Designing a nanobody against a Jeotgalicoccus VOC family protein

Our target is a VOC family protein from Jeotgalicoccus: MFKKLQSVMVYVEDVEAAKEFWTKKFDFVVKETIELPEDFKGYDLAPNDYAETSMTLFSKDFIRKYSPEVSLETPSLMFEVENIETLYEESKNKGVEVGELVEIPGTKTFNFQDGQGNYFAVGEPVE

Our starting binder is a nanobody of 113 residues: DVQLQASGGGSVQAGGSLRLSCVASQNVSDFKLLGWYRQVPGSQRERVALIWLEFAFAAGSVEGRFTISRDNAKNSIYLQMNNLKPEDSAVYYCRARDVNTYWGQGTQVTVSS

Here is the predicted structure of the unmutated complex.
Amino acid sequence: MFKKLQSVMVYVEDVEAAKEFWTKKFDFVVKETIELPEDFKGYDLAPNDYAETSMTLFSKDFIRKYSPEVSLETPSLMFEVENIETLYEESKNKGVEVGELVEIPGTKTFNFQDGQGNYFAVGEPVE
Amino acid sequence: DVQLQASGGGSVQAGGSLRLSCVASQNVSDFKLLGWYRQVPGSQRERVALIWLEFAFAAGSVEGRFTISRDNAKNSIYLQMNNLKPEDSAVYYCRARDVNTYWGQGTQVTVSS
Repeated sequence: MFKKLQSVMVYVEDVEAAKEFWTKKFDFVVKETIELPEDFKGYDLAPNDYAETSMTLFSKDFIRKYSPEVSLETPSLMFEVENIETLYEESKNKGVEVGELVEIPGTKTFNFQDGQGNYFAVGEPVE
Repeated sequence: DVQLQASGGGSVQAGGSLRLSCVASQNVSDFKLLGWYRQVPGSQRERVALIWLEFAFAAGSVEGRFTISRDNAKNSIYLQMNNLKPEDSAVYYCRARDVNTYWGQGTQVTVSS
């Protein structure tokens, strides 16, 4: 029986730069540093200390070498956020490449890039 | 609350083998990380081996000699230690983590020349 989504794997070219991006731009926390063979590292990140689903960063080079059958493409991810207008302006001020903040039925949303070719979305429910 | 009970330590001559066991009070499949760590007095606790989700790794110092595994039916994780060396002497601790981390109480391994 499935219980929960434990982690989403995100593969990047520069894992240290990705860890800095998520922690410095969006205040993600590092839940675990994962020491891998040949001095590769992974990072288990979460938006806060209490999140049950984490985002685990691994190097594309590590995956190419040790699990070459695995797809390196990032799935489409949307994060729920609060105070999205403030987040949008702060993201721009911190130099994050963001799309347009838009309102669609039930949600305000914008996309951003991680600087390594991956796109992500955030959304806040509109009541 | 999660309880972890480590066992299987003991004294062995260099070149020998031991198998450590750690029994959890809930399904070991509930955890993102299962691991074995060791500590000598006056040093930091160091990682020896881990299972991260579906992947198993051993530290470079024990690679090829130690193997971590799990048995979901017995709610257990194991550390098979082969070709033991005096520098492997330590207290060995099992660890399980999801949101919170839980530690076993430790089991002493002593390897004599």

The site lies mostly on target strands, where hydrophobic Met9, Ile34, Leu36 and Pro37 share a surface with acidic Glu32 and Asp44. Adjoining loops supply Lys3, Lys4, Gln6 and Glu52. Numbering is sequential along each chain and follows no antibody scheme.

All structures and binding effects here are computed, not measured. Each round makes one or more substitutions in the best binder so far, which we call the reference, and only an improvement is carried forward.

We begin with Asp98Tyr in CDR3, where the aspartate forms a salt bridge with target Lys4. Does it compromise binding relative to the starting design?

Prediction: No, it matches it. The tyrosine lies against target Lys4, Gln6 and Glu52 and hydrogen bonds to the Glu52 backbone, which may just repay the lost salt bridge.

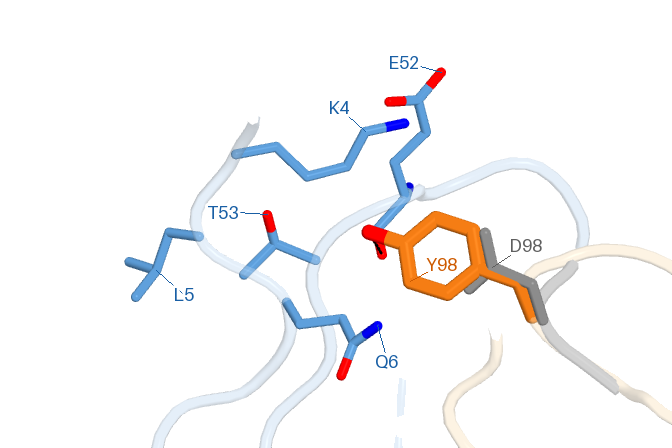
Asp98Tyr with target Lys4, Gln6 and Glu52, showing the old side chain in gray, the new one in orange and target residues in blue. Only one of the repeated predictions is pictured each time, with dashes for its possible hydrogen bonds; some don't hold up in repeat predictions, and the text doesn't count them.

Now take Phe31Pro and Leu33Arg in CDR1 with Leu53Met in CDR2. Phe31 grazes target Gln6, while Leu33 and Leu53 rest on target Glu32 and Met9, respectively. Can you say whether this set raises binding?

Prediction: It doesn't; it lowers it. The variant has no reliable placement on the target, so we cannot read its contacts, and no single substitution can take the blame.

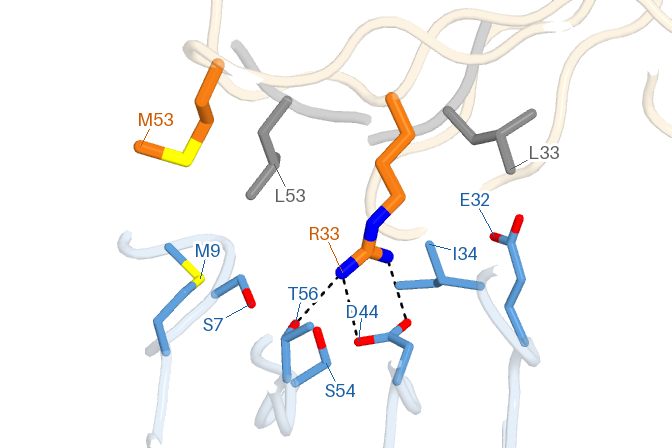
Leu33Arg and Leu53Met among target residues including Met9, Glu32, Ile34 and Asp44.

In CDR2, Phe57 sits against target Leu36, Pro37 and Phe62. Is Phe57Glu likely to strengthen binding?

Prediction: No, it probably weakens it. The new contacts are uncertain, but a carboxylate is costly to remove from water and plausibly suits this oily patch less well than a ring does.

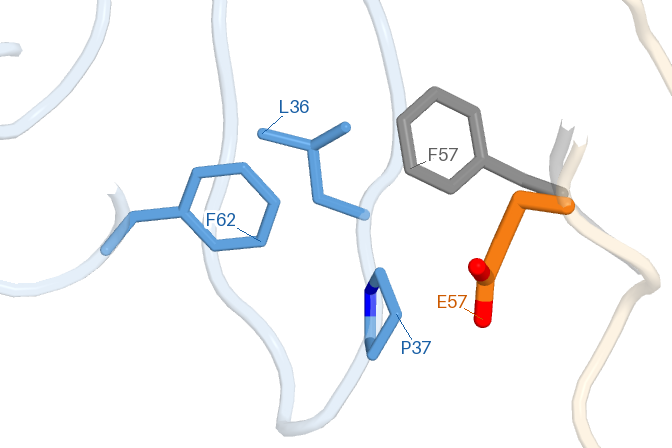
Phe57Glu laid onto the reference pose, with target Leu36, Pro37 and Phe62.

Also in CDR2, Phe55 only brushes target Ser67. Does the Phe55Tyr variant bind the target more tightly than the reference?

Prediction: No, binding is essentially unchanged. The tyrosine meets target Phe58, but binder Leu53 loses its contact with target Met9, so gain and loss may cancel.

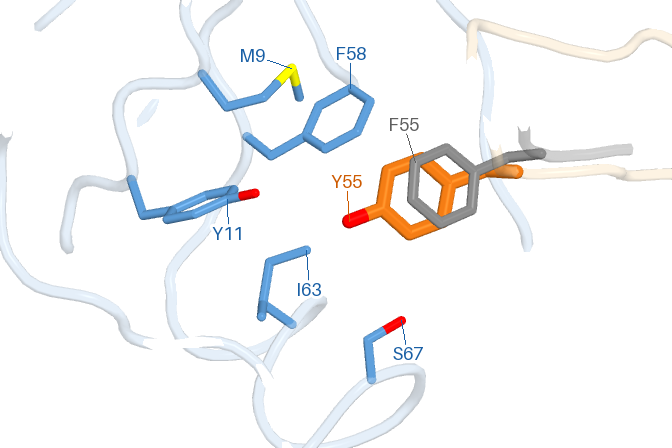
Phe55Tyr with target Met9, Phe58 and Ser67.

Asp30 in CDR1 makes a salt bridge with target Lys3 and a backbone hydrogen bond to target Gln6. Would Asp30Ser tighten or loosen the grip?

Prediction: Neither, most likely. Serine keeps the backbone bond and gives up the charge pair, which suggests that this salt bridge contributes little.

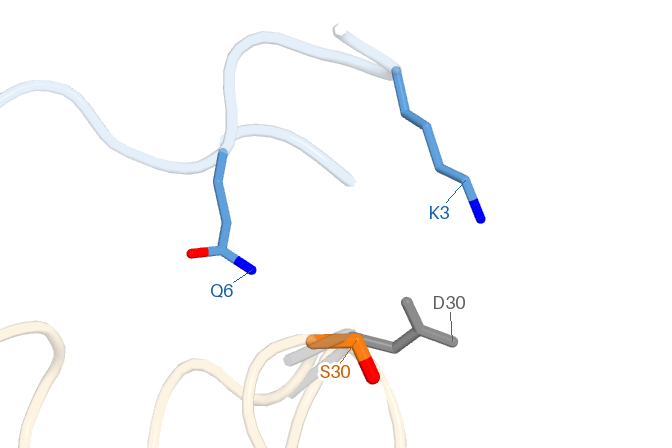
Asp30Ser beside target Lys3 and Gln6.

Arg97 in CDR3 forms salt bridges with target Glu32 and Asp44. What does Arg97Lys do to the strength of the complex?

Prediction: It weakens it. No dependable bound structure emerges. Since lysine keeps the charge, we may infer that arginine's reach and broad guanidinium group matter for engaging these carboxylates together.

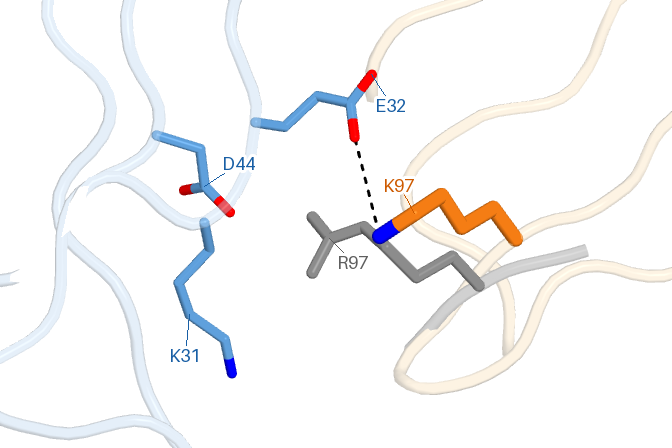
Arg97Lys with target Lys31, Glu32 and Asp44.

Back in CDR1, Leu33 leans on target Glu32, and Leu33Ile exchanges it for an isomer. Does that compromise binding relative to the reference?

Prediction: Yes, it compromises it. The variant cannot be placed with confidence. Isoleucine branches closer to the backbone, which could spoil the fit even though size and hydrophobicity hardly change.

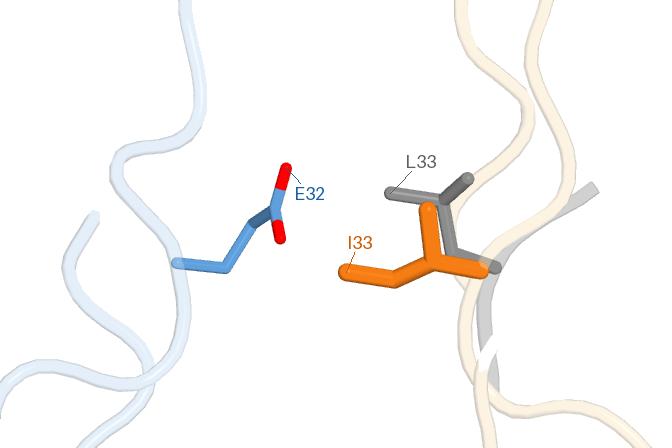
Leu33Ile next to target Glu32.

This round, Leu53Val shortens the CDR2 side chain that touches target Met9. Would you say it raises binding?

Prediction: It doesn't; binding is flat. Valine still reaches Met9, so the smaller side chain appears sufficient. Binder Arg47, in the framework, also gains a salt bridge to target Glu32, with no evident net benefit.

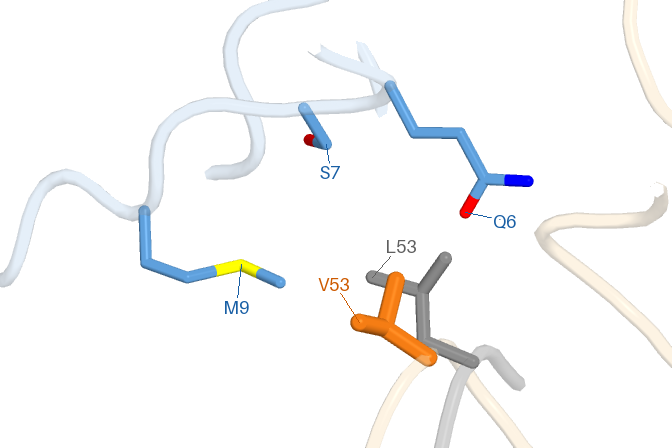
Leu53Val with target Gln6, Ser7 and Met9.

Arg95 in CDR3 pairs its charge with target Glu32. Is Arg95Ile likely to strengthen binding?

Prediction: No, it probably weakens it. We have no trustworthy pose, but isoleucine cannot form a salt bridge, and depriving Glu32 of a positive partner is a reasonable explanation.

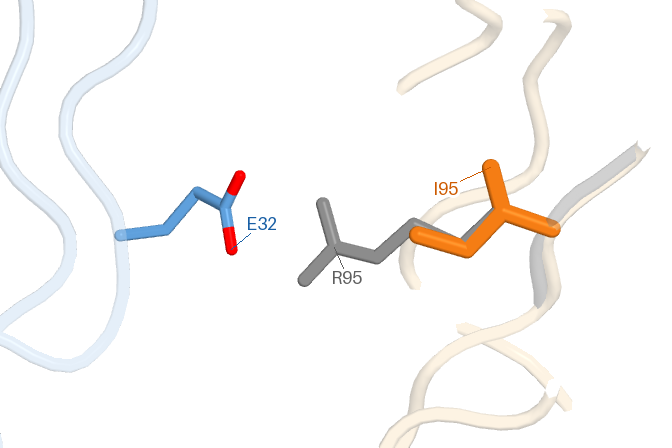
Arg95Ile overlaid on the reference pose, beside target Glu32.

Consider Phe31Ser, which removes a CDR1 ring that makes only glancing contact with target Gln6. Does this variant bind the target more tightly than the reference?

Prediction: No; binding is weaker. Its position on the target is unresolved, and so slight a contact does not explain the loss. Perhaps the ring supports the shape of CDR1 itself.

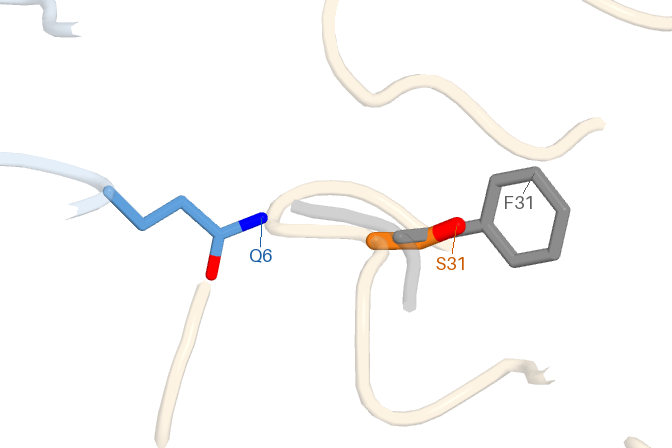
Phe31Ser near target Gln6.

Next come Leu33Met, Leu53Tyr and Arg97Leu, one in each CDR. Leu33 touches target Glu32, Leu53 touches target Met9, and Arg97 bridges target Glu32 and Asp44. Would the combination tighten or loosen the grip?

Prediction: It would loosen it. The new contacts cannot be assigned. Losing Arg97 is a natural suspect, given the lysine result, but this round does not separate the substitutions.

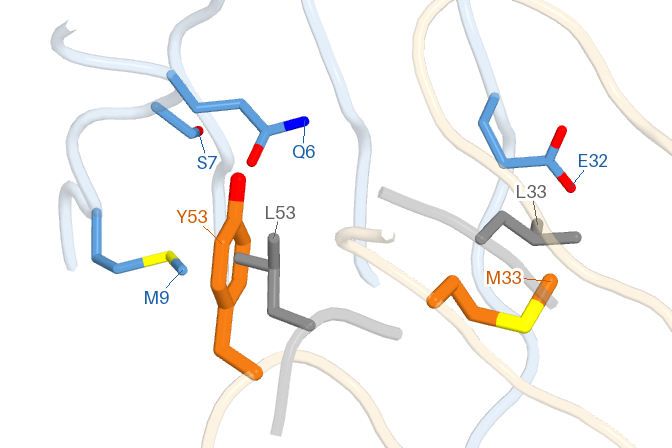
Leu53Tyr and Leu33Met with target Gln6, Ser7, Met9 and Glu32.

Leu50 in CDR2 has no consistent contact with the target. What does Leu50Phe do to the strength of the complex?

Prediction: It strengthens it, and this variant becomes the reference. The ring reaches target Ile34. Elsewhere, binder Arg47 gains a salt bridge with target Glu32, and binder Asp30 loses its backbone bond to target Gln6. The same Arg47 bridge brings no gain with Leu53Val, so covering hydrophobic Ile34 seems the likelier cause.

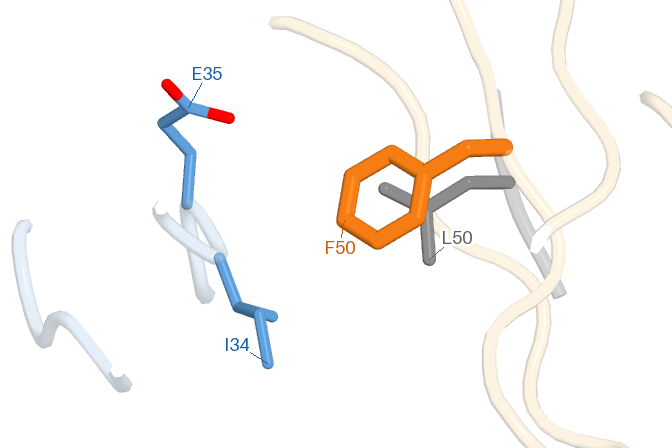
Leu50Phe with target Ile34 and Glu35.

With Phe50 in place, Phe55 in CDR2 makes no lasting contact with the target. Does Phe55Tyr compromise binding relative to this new reference?

Prediction: No, it matches it. The tyrosine also stays clear of the target, so its added hydroxyl presumably has nothing there to work with.

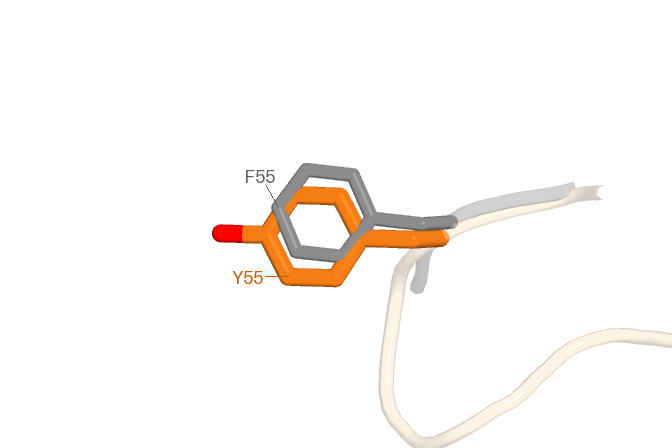
Phe55Tyr, with no target residue close enough to draw.

Phe57Glu also returns, at a CDR2 position whose ring now rests on target Leu36 and Pro37. Can you say whether it raises binding here?

Prediction: It doesn't; binding is flat. The glutamate only skims target Glu35 and Pro37. Binder Trp52 and Phe55 pick up packing against target Glu32 and Leu36, respectively, while binder Lys32 loses its bond to the target Glu52 backbone and binder Leu53 leaves target Gln6. The earlier penalty may vanish because neighbors compensate, or because Phe57, no longer on target Phe62, has less to lose.

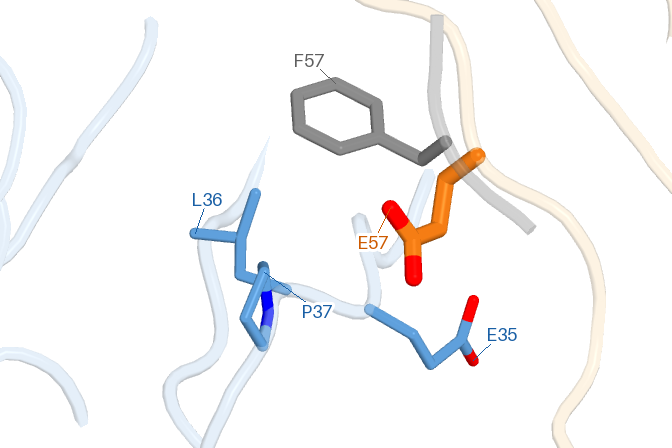
Phe57Glu with target Glu35, Leu36 and Pro37.

Trp52 in CDR2 lies across target Ile34, Asp44 and Thr56. Is Trp52Phe likely to strengthen binding?

Prediction: Yes, likely, and Phe52 joins Phe50 in the reference. The smaller ring touches the same target residues, so the contacts alone do not explain the gain. It may fit more comfortably now that binder Phe50 also occupies target Ile34.

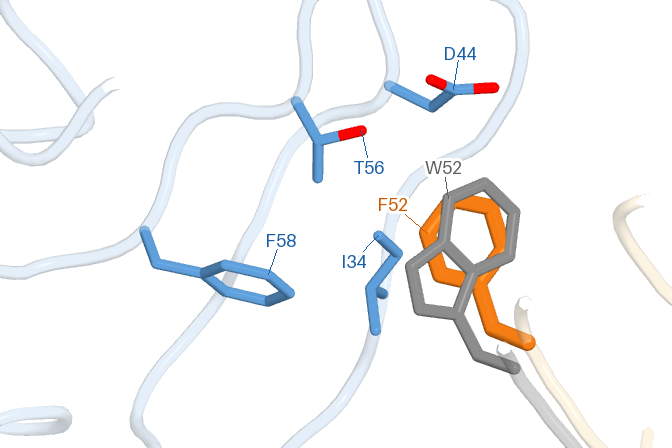
Trp52Phe with target Ile34, Asp44, Thr56 and Phe58.

In this altered CDR2, Phe55 still lacks a steady partner on the target. Does the Phe55Tyr variant now bind more tightly than the reference?

Prediction: No, binding is essentially unchanged. Tyrosine finds no partner either, and in three backgrounds the hydroxyl seems to make little difference.

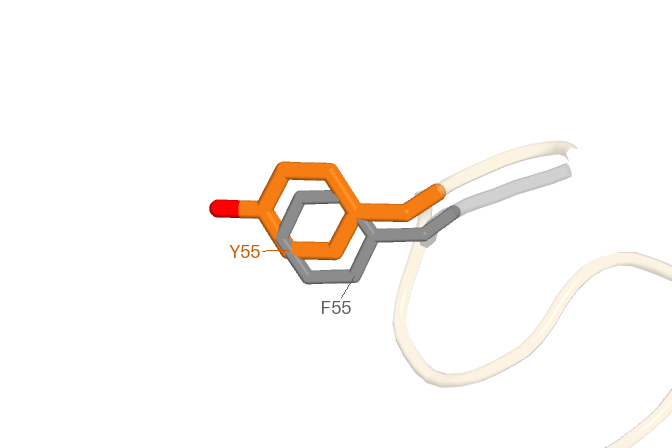
Phe55Tyr, with no target residue within drawing range.

Now combine Phe50Val in CDR2 with Arg95Tyr and Val99Glu in CDR3. Phe50 covers target Ile34, and Arg95 pairs with target Glu32. Val99 nestles against target Tyr50 and Glu52 and makes a backbone hydrogen bond to target Lys31. Would these substitutions tighten or loosen the grip?

Prediction: They would loosen it greatly. No credible pose remains. Less packing on Ile34, a missing salt bridge and a new negative charge near target Glu52 could all contribute, in shares we cannot tell.

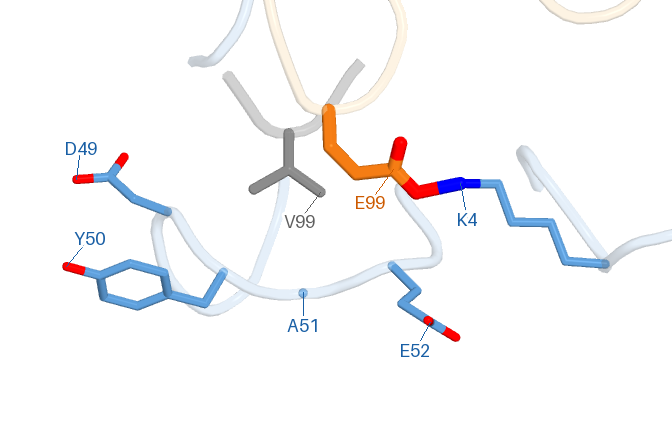
Val99Glu with target Lys4, Asp49, Tyr50 and Glu52.

Take Phe55Leu and Phe57Glu in CDR2 together with Asp98Tyr in CDR3. Phe55 has no regular target contact, Phe57 lies on target Leu36 and Pro37, and Asp98 pairs with target Lys4. What does this set do to the strength of the complex?

Prediction: It strengthens it, and all three enter the reference. Leu55 settles against target Leu36 and Glu57 against target Pro37. Tyr98 spreads over target Lys4, Gln6 and Glu52 and hydrogen bonds to the Glu52 backbone. Leucine may take over packing that Phe57 gives up. Yet although Phe57Glu and Asp98Tyr bring no gain alone in earlier references, Phe55Leu is never isolated, so the credit belongs to the set.

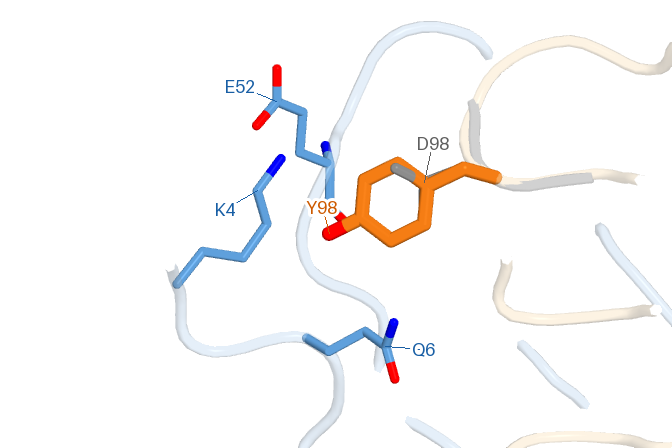
Asp98Tyr with target Lys4, Gln6 and Glu52.

Arg97 in CDR3 still bridges target Glu32 and Asp44, but it also sits near the like charge of target Lys31. Does reversing its charge with Arg97Asp compromise binding relative to the reference?

Prediction: Yes, severely, so arginine stays. The variant has no convincing bound arrangement. Any attraction to Lys31 is probably outweighed by losing the salt bridges and setting an acid among the target's acids.

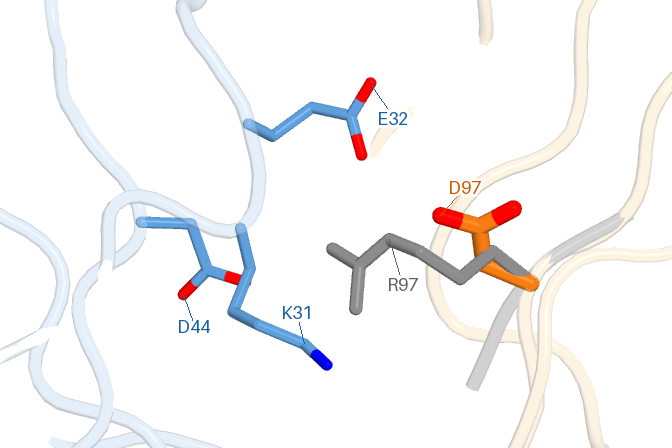
Arg97Asp laid onto the reference pose, with target Lys31, Glu32 and Asp44.

The best design overall carries Leu50Phe, Trp52Phe, Phe55Leu, Phe57Glu and Asp98Tyr: DVQLQASGGGSVQAGGSLRLSCVASQNVSDFKLLGWYRQVPGSQRERVAFIFLELAEAAGSVEGRFTISRDNAKNSIYLQMNNLKPEDSAVYYCRARYVNTYWGQGTQVTVSS

It is predicted to bind far better than the starting nanobody, with moderate confidence in the modelled interface.

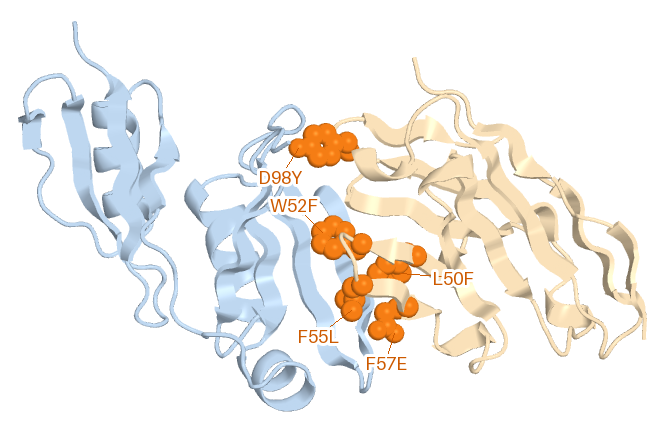
The whole final complex, with the target in pale blue, the binder in pale orange and side chains that differ from the start as orange spheres.

What, then, does this target want? The predictions favor arginine at binder positions 95 and 97, facing the acidic patch of target Glu32 and Asp44, with framework Arg47 also pairing with target Glu32 and Glu35. They favor phenylalanine at binder positions 50 and 52, over target Ile34. As a set, they favor binder Leu55 and Glu57 along target Leu36 and Pro37, with binder Tyr98 against target Lys4, Gln6 and Glu52. Binder Lys32 and Val99 add hydrogen bonds and packing, though neither is tested alone.

In the binder, the predictions tolerate serine at 30, valine at 53 and tyrosine for phenylalanine at 55. They warn against replacing Arg95 with a hydrophobic residue, exchanging Arg97 even for lysine and especially for an acid, moving the branch of Leu33, or cutting Phe31 down to serine. Glutamate at 57 depends on its surroundings, so judge it afresh whenever the neighboring residues change.